A leucine on an exposed strand, offering both its side chain and its backbone, marked the site on the target, a KH domain-containing protein from an unclassified Spiroplasma. The binder was a nanobody, numbered sequentially along its chain. All structures and outcomes were computed, not measured.

Target sequence: MMNYINTVKILISPIVKDINNIQIRMLNENDNELEILIMTSDSDLARLIGKKGLIIDSICRLVNVKASREQKRIKVSLEAFNE

Starting nanobody: QVQLVESGGGLVQAGGSLRLSCAASERIRSLLLNGWFRQAPGKEREFVAAITSYSDRTDYADSVKGRFTISRDNNKNTISLQMNSLKPEDTAVYYCAAGRYTPDITAPSNYRHWGQGTQVTVSS

Structure prediction before any mutation:
Amino acid sequence: MMNYINTVKILISPIVKDINNIQIRMLNENDNELEILIMTSDSDLARLIGKKGLIIDSICRLVNVKASREQKRIKVSLEAFNE
Amino acid sequence: QVQLVESGGGLVQAGGSLRLSCAASERIRSLLLNGWFRQAPGKEREFVAAITSYSDRTDYADSVKGRFTISRDNNKNTISLQMNSLKPEDTAVYYCAAGRYTPDITAPSNYRHWGQGTQVTVSS
């Protein structure tokens, strides 16, 4: 559980402006599926998504390489902070 | 709470056009993923199109690609679906949906908010 949150944090740290303003939460956990939510500002959302979604798609694939070795599937989702 | 209300459905002849609109009760910026789904009688709800905030990504089901165009107007807080070259097999209830961004944009389970639907009927 904490290992996947830390993995996501490590992967996004070089992309975002200030990692300390990012919230990463586990939303759901069942037998083999986990959902990790990344909450951040508008500007960091654009950086994390990237052109045509290529950045976030790559993050999701990398997290799932680790997860598949542990027979888990990770769903990564993004949300803006409420204003 | 996000409330989504579709409009613009109706009866049209094959080859015709309709424009669906979806009004959101809250700013679209906080809902990063917006989509249109449809459900014909006796079938499961299927993905039609999606648009993502903060990127230039739009995606379409193969069956509508080149005929349908999704767009967003953040000032009017609306999501639209322009449907051209309509076919009888496009007949369905069309649903507007919104949710958090996730790479799997075609799964209905990834959309948290749904409208009540608008009927589109395409006559032969």

Each variant was made from the best design so far, called the reference. Edits always name binder residues.

## Variant 1: Asp56Asn/Tyr101Glu

Asp56 in CDR2 had no steady contact, while Tyr101 in CDR3 packed against target Ile49, Ile56 and Leu78 and paired with the Leu78 backbone. The variant came out behind in the prediction. It could not be placed reliably, plausibly because a charged glutamate suited that hydrophobic patch poorly.

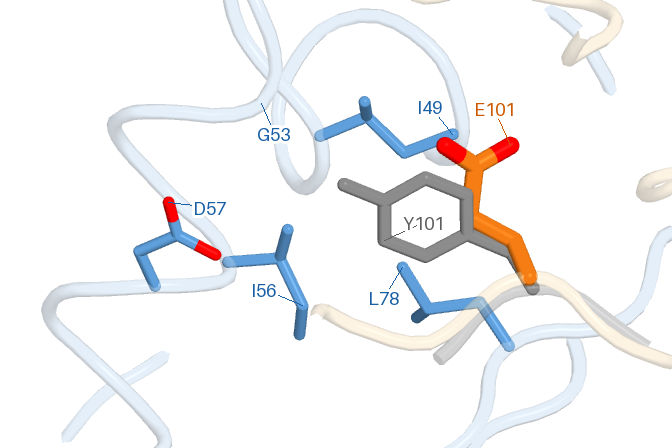
Tyr101Glu near target Ile49, Ile56 and Leu78, with the old side chain gray, the new one orange and target residues blue. Dashes in these pictures mark polar contacts in a single prediction; the description keeps to bonds found in a majority of the models.

## Variant 2: Tyr54Phe/Thr102Asp

Tyr54 in CDR2 hydrogen-bonded to target Asp42 and lay against Leu45; Thr102 in CDR3 bonded to the target's Val76 backbone and touched Ser77. The pair was computed to be unfavorable. Its binding mode was uncertain, and the loss of either hydroxyl could have been responsible.

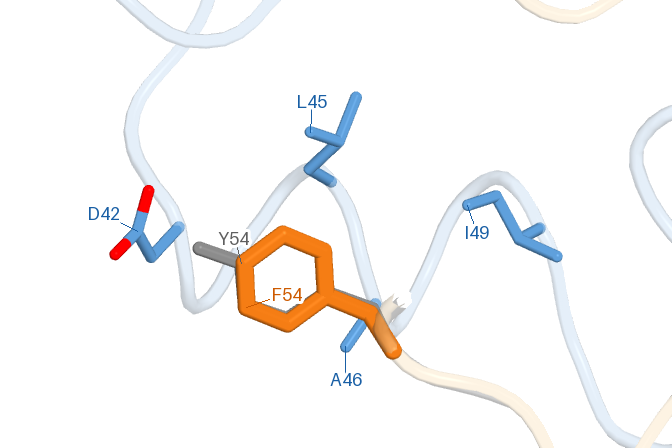
Tyr54Phe near target Asp42 and Leu45.

## Variant 3: Leu32His/Thr52Gly

Leu32 in CDR1 rested on target Leu45, Leu78 and Glu79, whereas Thr52 in CDR2 made no lasting contact. The result was a predicted gain, and both edits were kept. His32 retained only Leu45, and Gly52 stayed off the target. A polar ring may have suited the neighborhood of target Asp42, though neither edit was isolated.

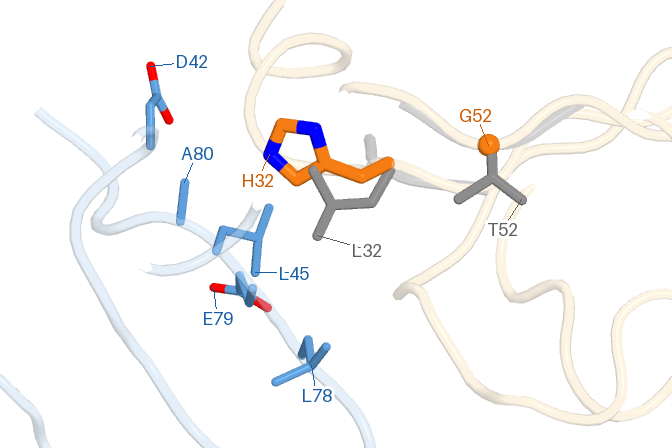
Leu32His/Thr52Gly, with target Asp42, Leu45, Leu78 and Glu79.

## Variant 4: Ala107Pro

Ala107 in CDR3 had no regular partner on the target. The edit was predicted to strengthen binding and was carried forward. Pro107 had no partner either, and binder Asp56 lost a hydrogen bond to the target's Lys52 backbone. Contacts did not explain the gain; proline may have stiffened the loop.

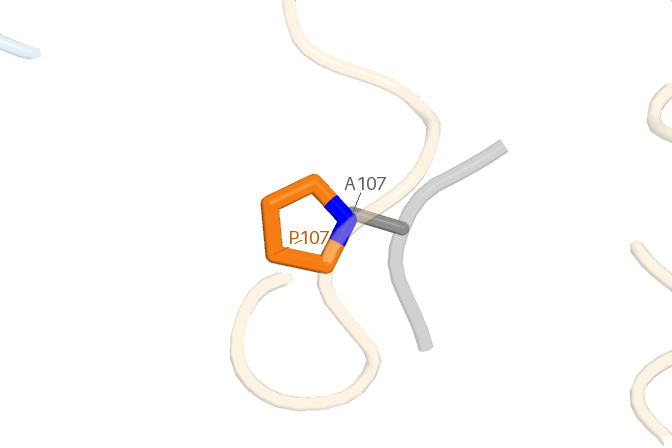
Ala107Pro, with no target residue close enough to draw.

## Variant 5: Ser53Phe/Pro103Phe

Ser53 in CDR2 grazed target Ile49, and Pro103 in CDR3 sat against target Ile56, Asp57 and Cys60. This variant was less likely to bind, by the model. Phe53 found no steady contact, and Phe103 exchanged Ile56 for Arg61. A compact proline may have fitted this helix better, although either edit could have mattered.

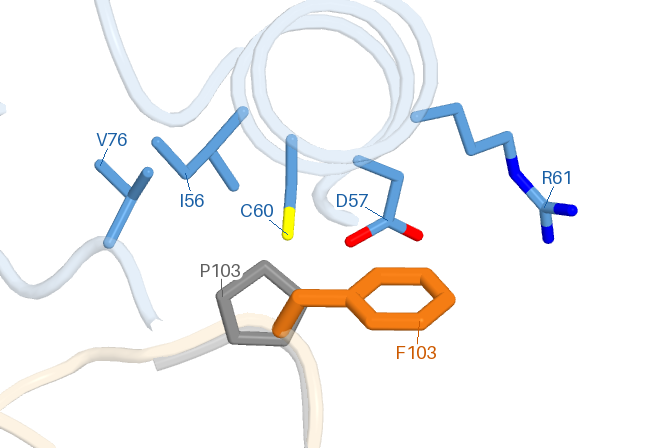
Pro103Phe near target Ile56, Asp57, Cys60 and Arg61.

## Variant 6: Tyr54His/Thr102Ser

Tyr54 bonded to target Asp42 and covered Leu45, Ala46 and Ile49, while Thr102 held the target's Val76 backbone. A predicted loss followed. Both replacements preserved those contacts, but binder Pro103 lost target Asp57. The smaller side chains perhaps filled the interface less snugly despite keeping the hydrogen bonds.

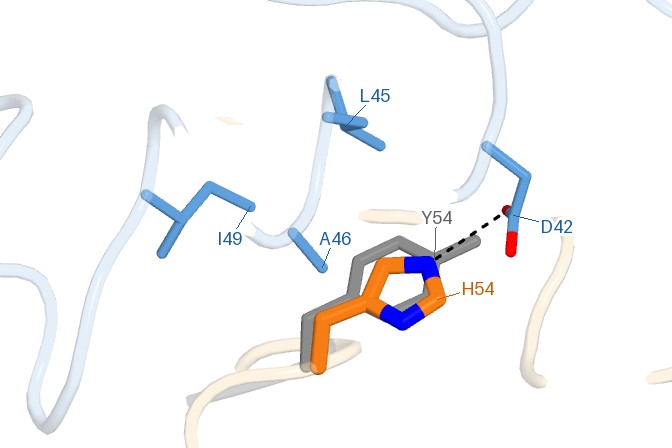
Tyr54His near target Asp42, Leu45, Ala46 and Ile49.

## Variant 7: Arg100His/Pro103Leu

Arg100 in CDR3 lay across target Leu37 and Ser77 and formed a salt bridge with Glu79; Pro103 touched target Ile56, Asp57 and Cys60. The variant fell far behind in the prediction. No dependable complex emerged. Histidine lacks arginine's reach and stable charge, and replacing proline may also have loosened the loop.

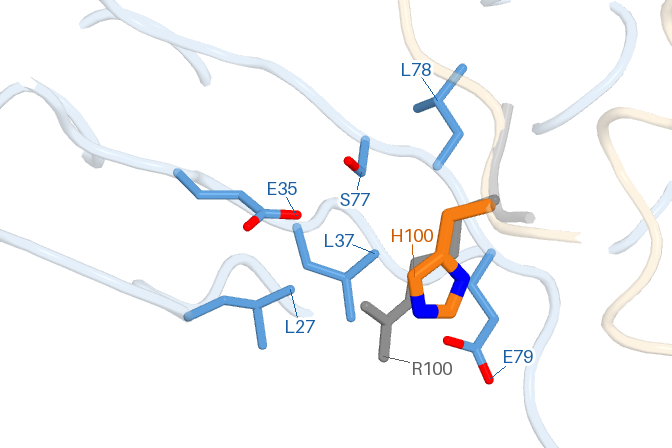
Arg100His near target Leu37, Ser77 and Glu79.

## Variant 8: Ser55Arg/Arg100Leu

Ser55 in CDR2 brushed target Ile49, Gly50, Lys52 and Gly53, and Arg100 paired with target Glu79. The edits were predicted to weaken binding sharply. The model settled on no clear arrangement. Leucine could not supply the salt bridge, and Arg55 may have brought unwelcome bulk and charge near target Lys52.

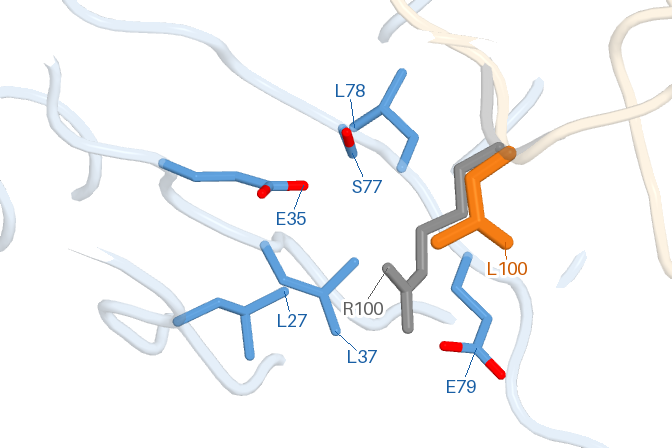
Arg100Leu near target Leu37, Ser77 and Glu79.

## Variant 9: Tyr54Arg/Arg100Gly

Tyr54 engaged the target helix around Asp42, and Arg100 the strand around Glu79. The combination was computed to be strongly unfavorable. With no trustworthy pose to inspect, a reasonable inference was that losing both the aromatic ring and the salt bridge undermined both sides of the interface.

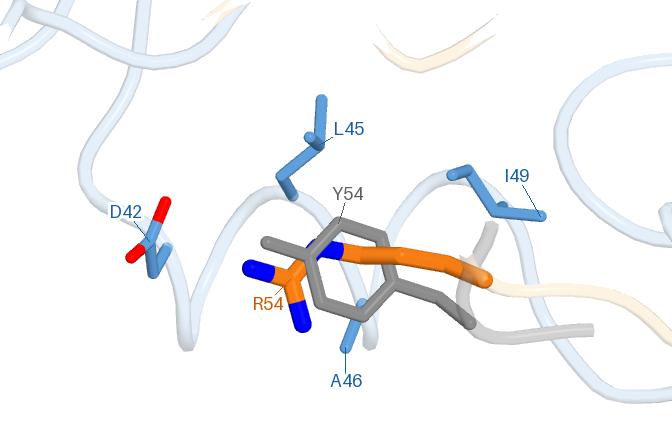
Tyr54Arg near target Asp42, Leu45, Ala46 and Ile49.

## Variant 10: Arg57Glu/Arg100Val

Binder Arg57 in CDR2 leaned on target Lys52 and formed a salt bridge with target Asp57, as Arg100 did with Glu79. The variant was far less likely to bind, by the model. Its placement was unresolved. Both acids lost their positive partners, and Glu57 may have been repelled by target Asp57.

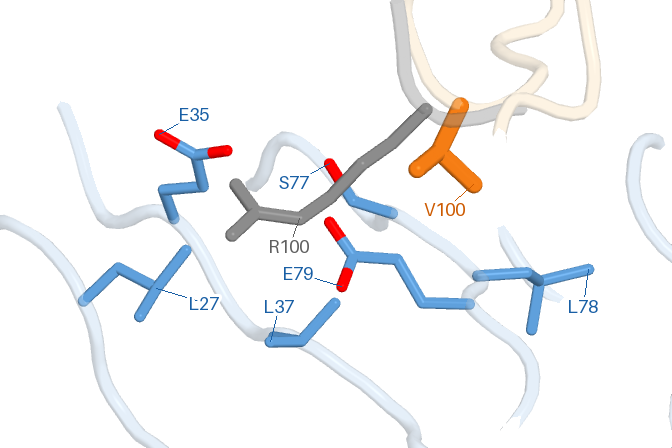
Arg100Val near target Leu37, Ser77 and Glu79.

## Variant 11: Ser55Leu

Ser55 lightly touched target Ile49 and the adjoining Gly50–Gly53 loop. Leucine came out behind in the prediction. It packed on Ile49, but binder Pro103 lost target Asp57. As with arginine earlier, a larger side chain may have sat awkwardly beside this loop.

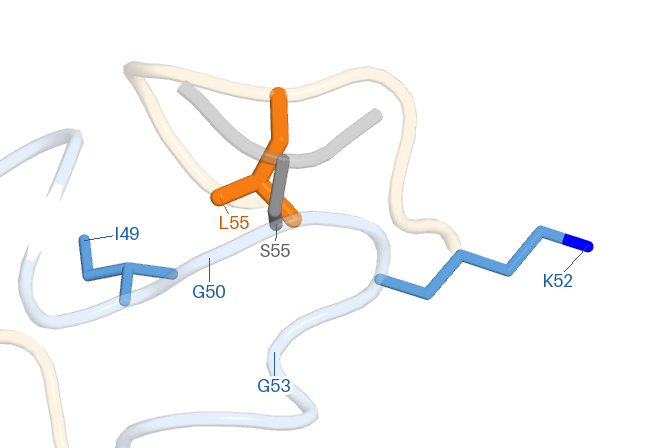
Ser55Leu near target Ile49, Gly50, Lys52 and Gly53.

## Variant 12: Tyr54Trp/Arg100Lys

Tyr54 bonded to target Asp42, and Arg100 spanned target Leu37, Ser77 and Glu79. The outcome was a large predicted loss. No convincing pose was found, although the edits preserved aromatic character and charge. Arginine's flat, branched tip may have mattered beyond its charge, but tryptophan's bulk was another possible cause.

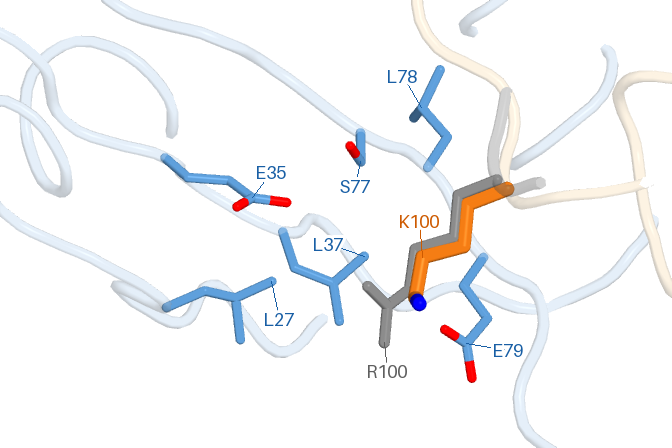
Arg100Lys near target Leu37, Ser77 and Glu79.

## Variant 13: Ser53Val/Asp104Asn

Ser53 skimmed target Ile49, and Asp104 in CDR3 had no steady contact. The pair was computed to be favorable and entered the reference. Val53 still only skimmed Ile49 and Asn104 remained uninvolved, leaving the gain unexplained by contacts.

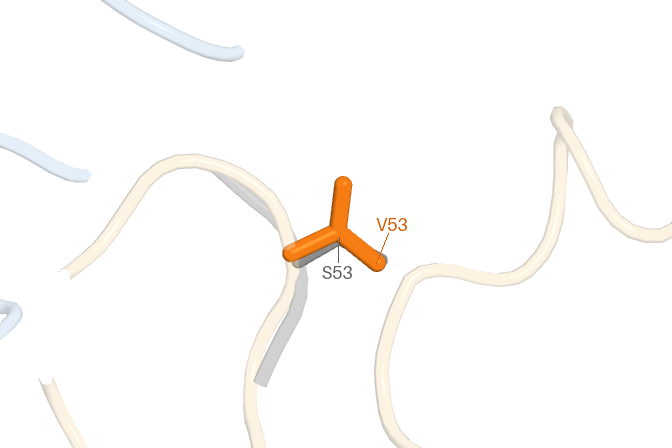
Ser53Val, with no target residue close enough to draw.

## Variant 14: Ser30Asp/His32Tyr

Ser30 in CDR1 grazed target Glu79 and Ala80. His32 by now hydrogen-bonded to target Asp42 as well as touching Leu45. The edits were predicted to weaken binding. Asp30 made no lasting contact, and Tyr32 lay on Leu45, Glu79 and Ala80, while both position 32 and binder Tyr54 lost their bonds to Asp42. That loss probably contributed, as might repulsion between Asp30 and target Glu79.

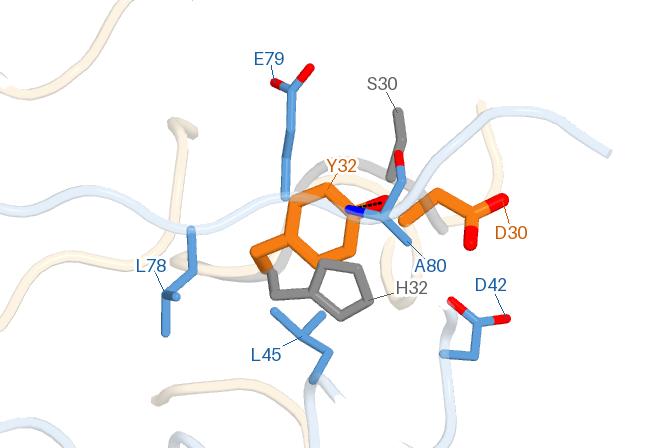
Ser30Asp/His32Tyr near target Asp42, Leu45, Glu79 and Ala80.

## Variant 15: His32Thr

His32 linked target Asp42 and Leu45. Its replacement produced a predicted loss. Thr32 packed on Leu45 and Glu79 and bonded to the Leu78 backbone, and nearby packing shifted, but neither it nor binder Tyr54 bonded to Asp42. Together with the leucine and tyrosine results, this suggested that histidine's bond to Asp42 was worth more than contact with the strand.

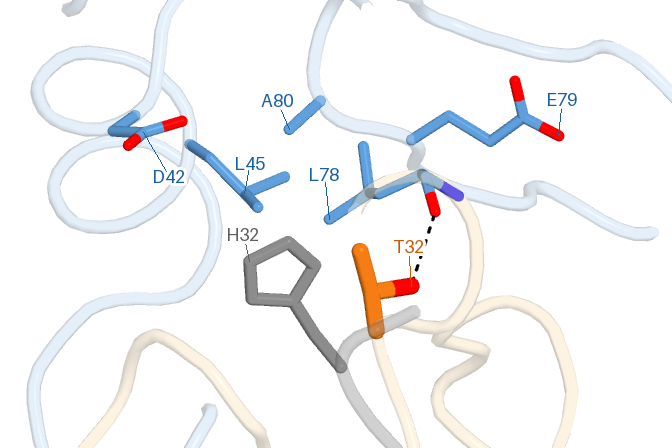
His32Thr near target Asp42, Leu45, Leu78 and Glu79.

## Variant 16: Asp56Asn/Arg112Leu

Asp56 brushed target Lys51 and Lys52, and Arg112 in CDR3 had no regular partner. The variant came out ahead in the prediction and became the reference. Neither new residue held a steady contact, but binder Ser30 gained a backbone hydrogen bond with target Ala80, Leu31 met target Glu79, and Thr102 met target Ser77. The benefit appeared indirect. Tolerance of Asn56 here also pointed to Tyr101Glu as the likelier liability in variant 1.

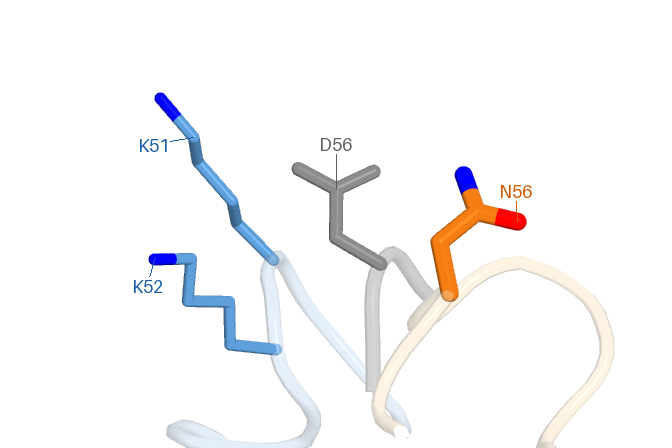
Asp56Asn near target Lys51 and Lys52.

## Variant 17: Arg29Tyr

Arg29 in CDR1, initially salt-bridged to target Asp42, now only grazed it. The edit was computed to be unfavorable. Tyr29 had no steady contact, and the backbone bond between binder Ser30 and target Ala80 disappeared, suggesting that arginine had helped position CDR1.

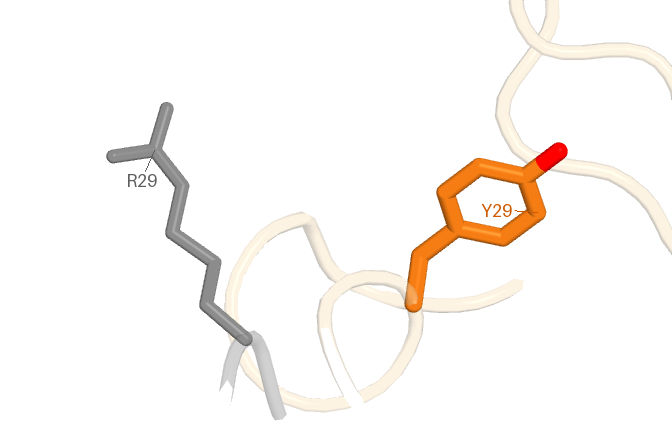
Arg29Tyr, with the old binder laid onto the new pose and no target residue close enough to draw.

## The resulting design

The best design was variant 16, carrying Leu32His/Thr52Gly/Ser53Val/Asp56Asn/Asp104Asn/Ala107Pro/Arg112Leu. It came out far ahead of the start in the prediction, with a confidently modelled interface.

Final nanobody: QVQLVESGGGLVQAGGSLRLSCAASERIRSLHLNGWFRQAPGKEREFVAAIGVYSNRTDYADSVKGRFTISRDNNKNTISLQMNSLKPEDTAVYYCAAGRYTPNITPPSNYLHWGQGTQVTVSS

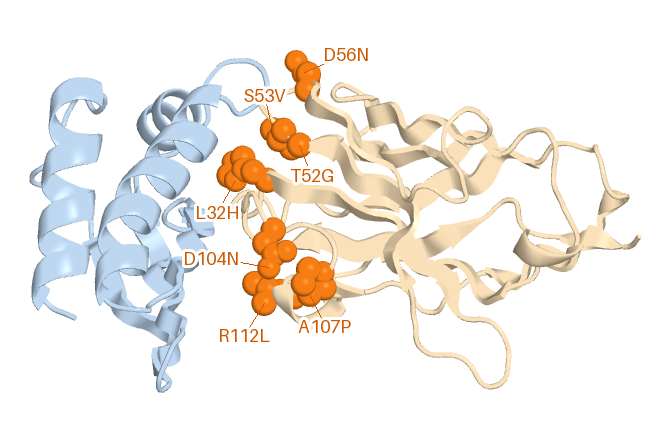
The final complex, with the target pale blue, the binder pale orange and side chains that differ from the start as orange spheres.

## What the predictions favored

Along the target strand, the predictions favored arginine at binder position 100 against Glu79, tyrosine at 101 over Ile49, Ile56 and Leu78, and threonine at 102 bonding to the Val76 backbone, followed by a compact Pro103 against Ile56. At target Asp42 and Leu45, they favored rings able to donate hydrogen bonds, namely His32 and Tyr54. A small Ser55 suited the target's Lys52 loop, binder Arg57 complemented target Asp57, and Arg29 appeared to support Ser30's backbone bond with target Ala80.

The predictions disfavored enlarging position 55, giving up the bonds to target Asp42, and adding acids at 30, 57, 101 or 102. Every variant replacing Arg100 suffered a large predicted loss. Many of these preferences rested on paired edits and so remained inferences. Most retained edits made little or no contact, suggesting that the model rewarded keeping the core interactions while adjusting the residues around them.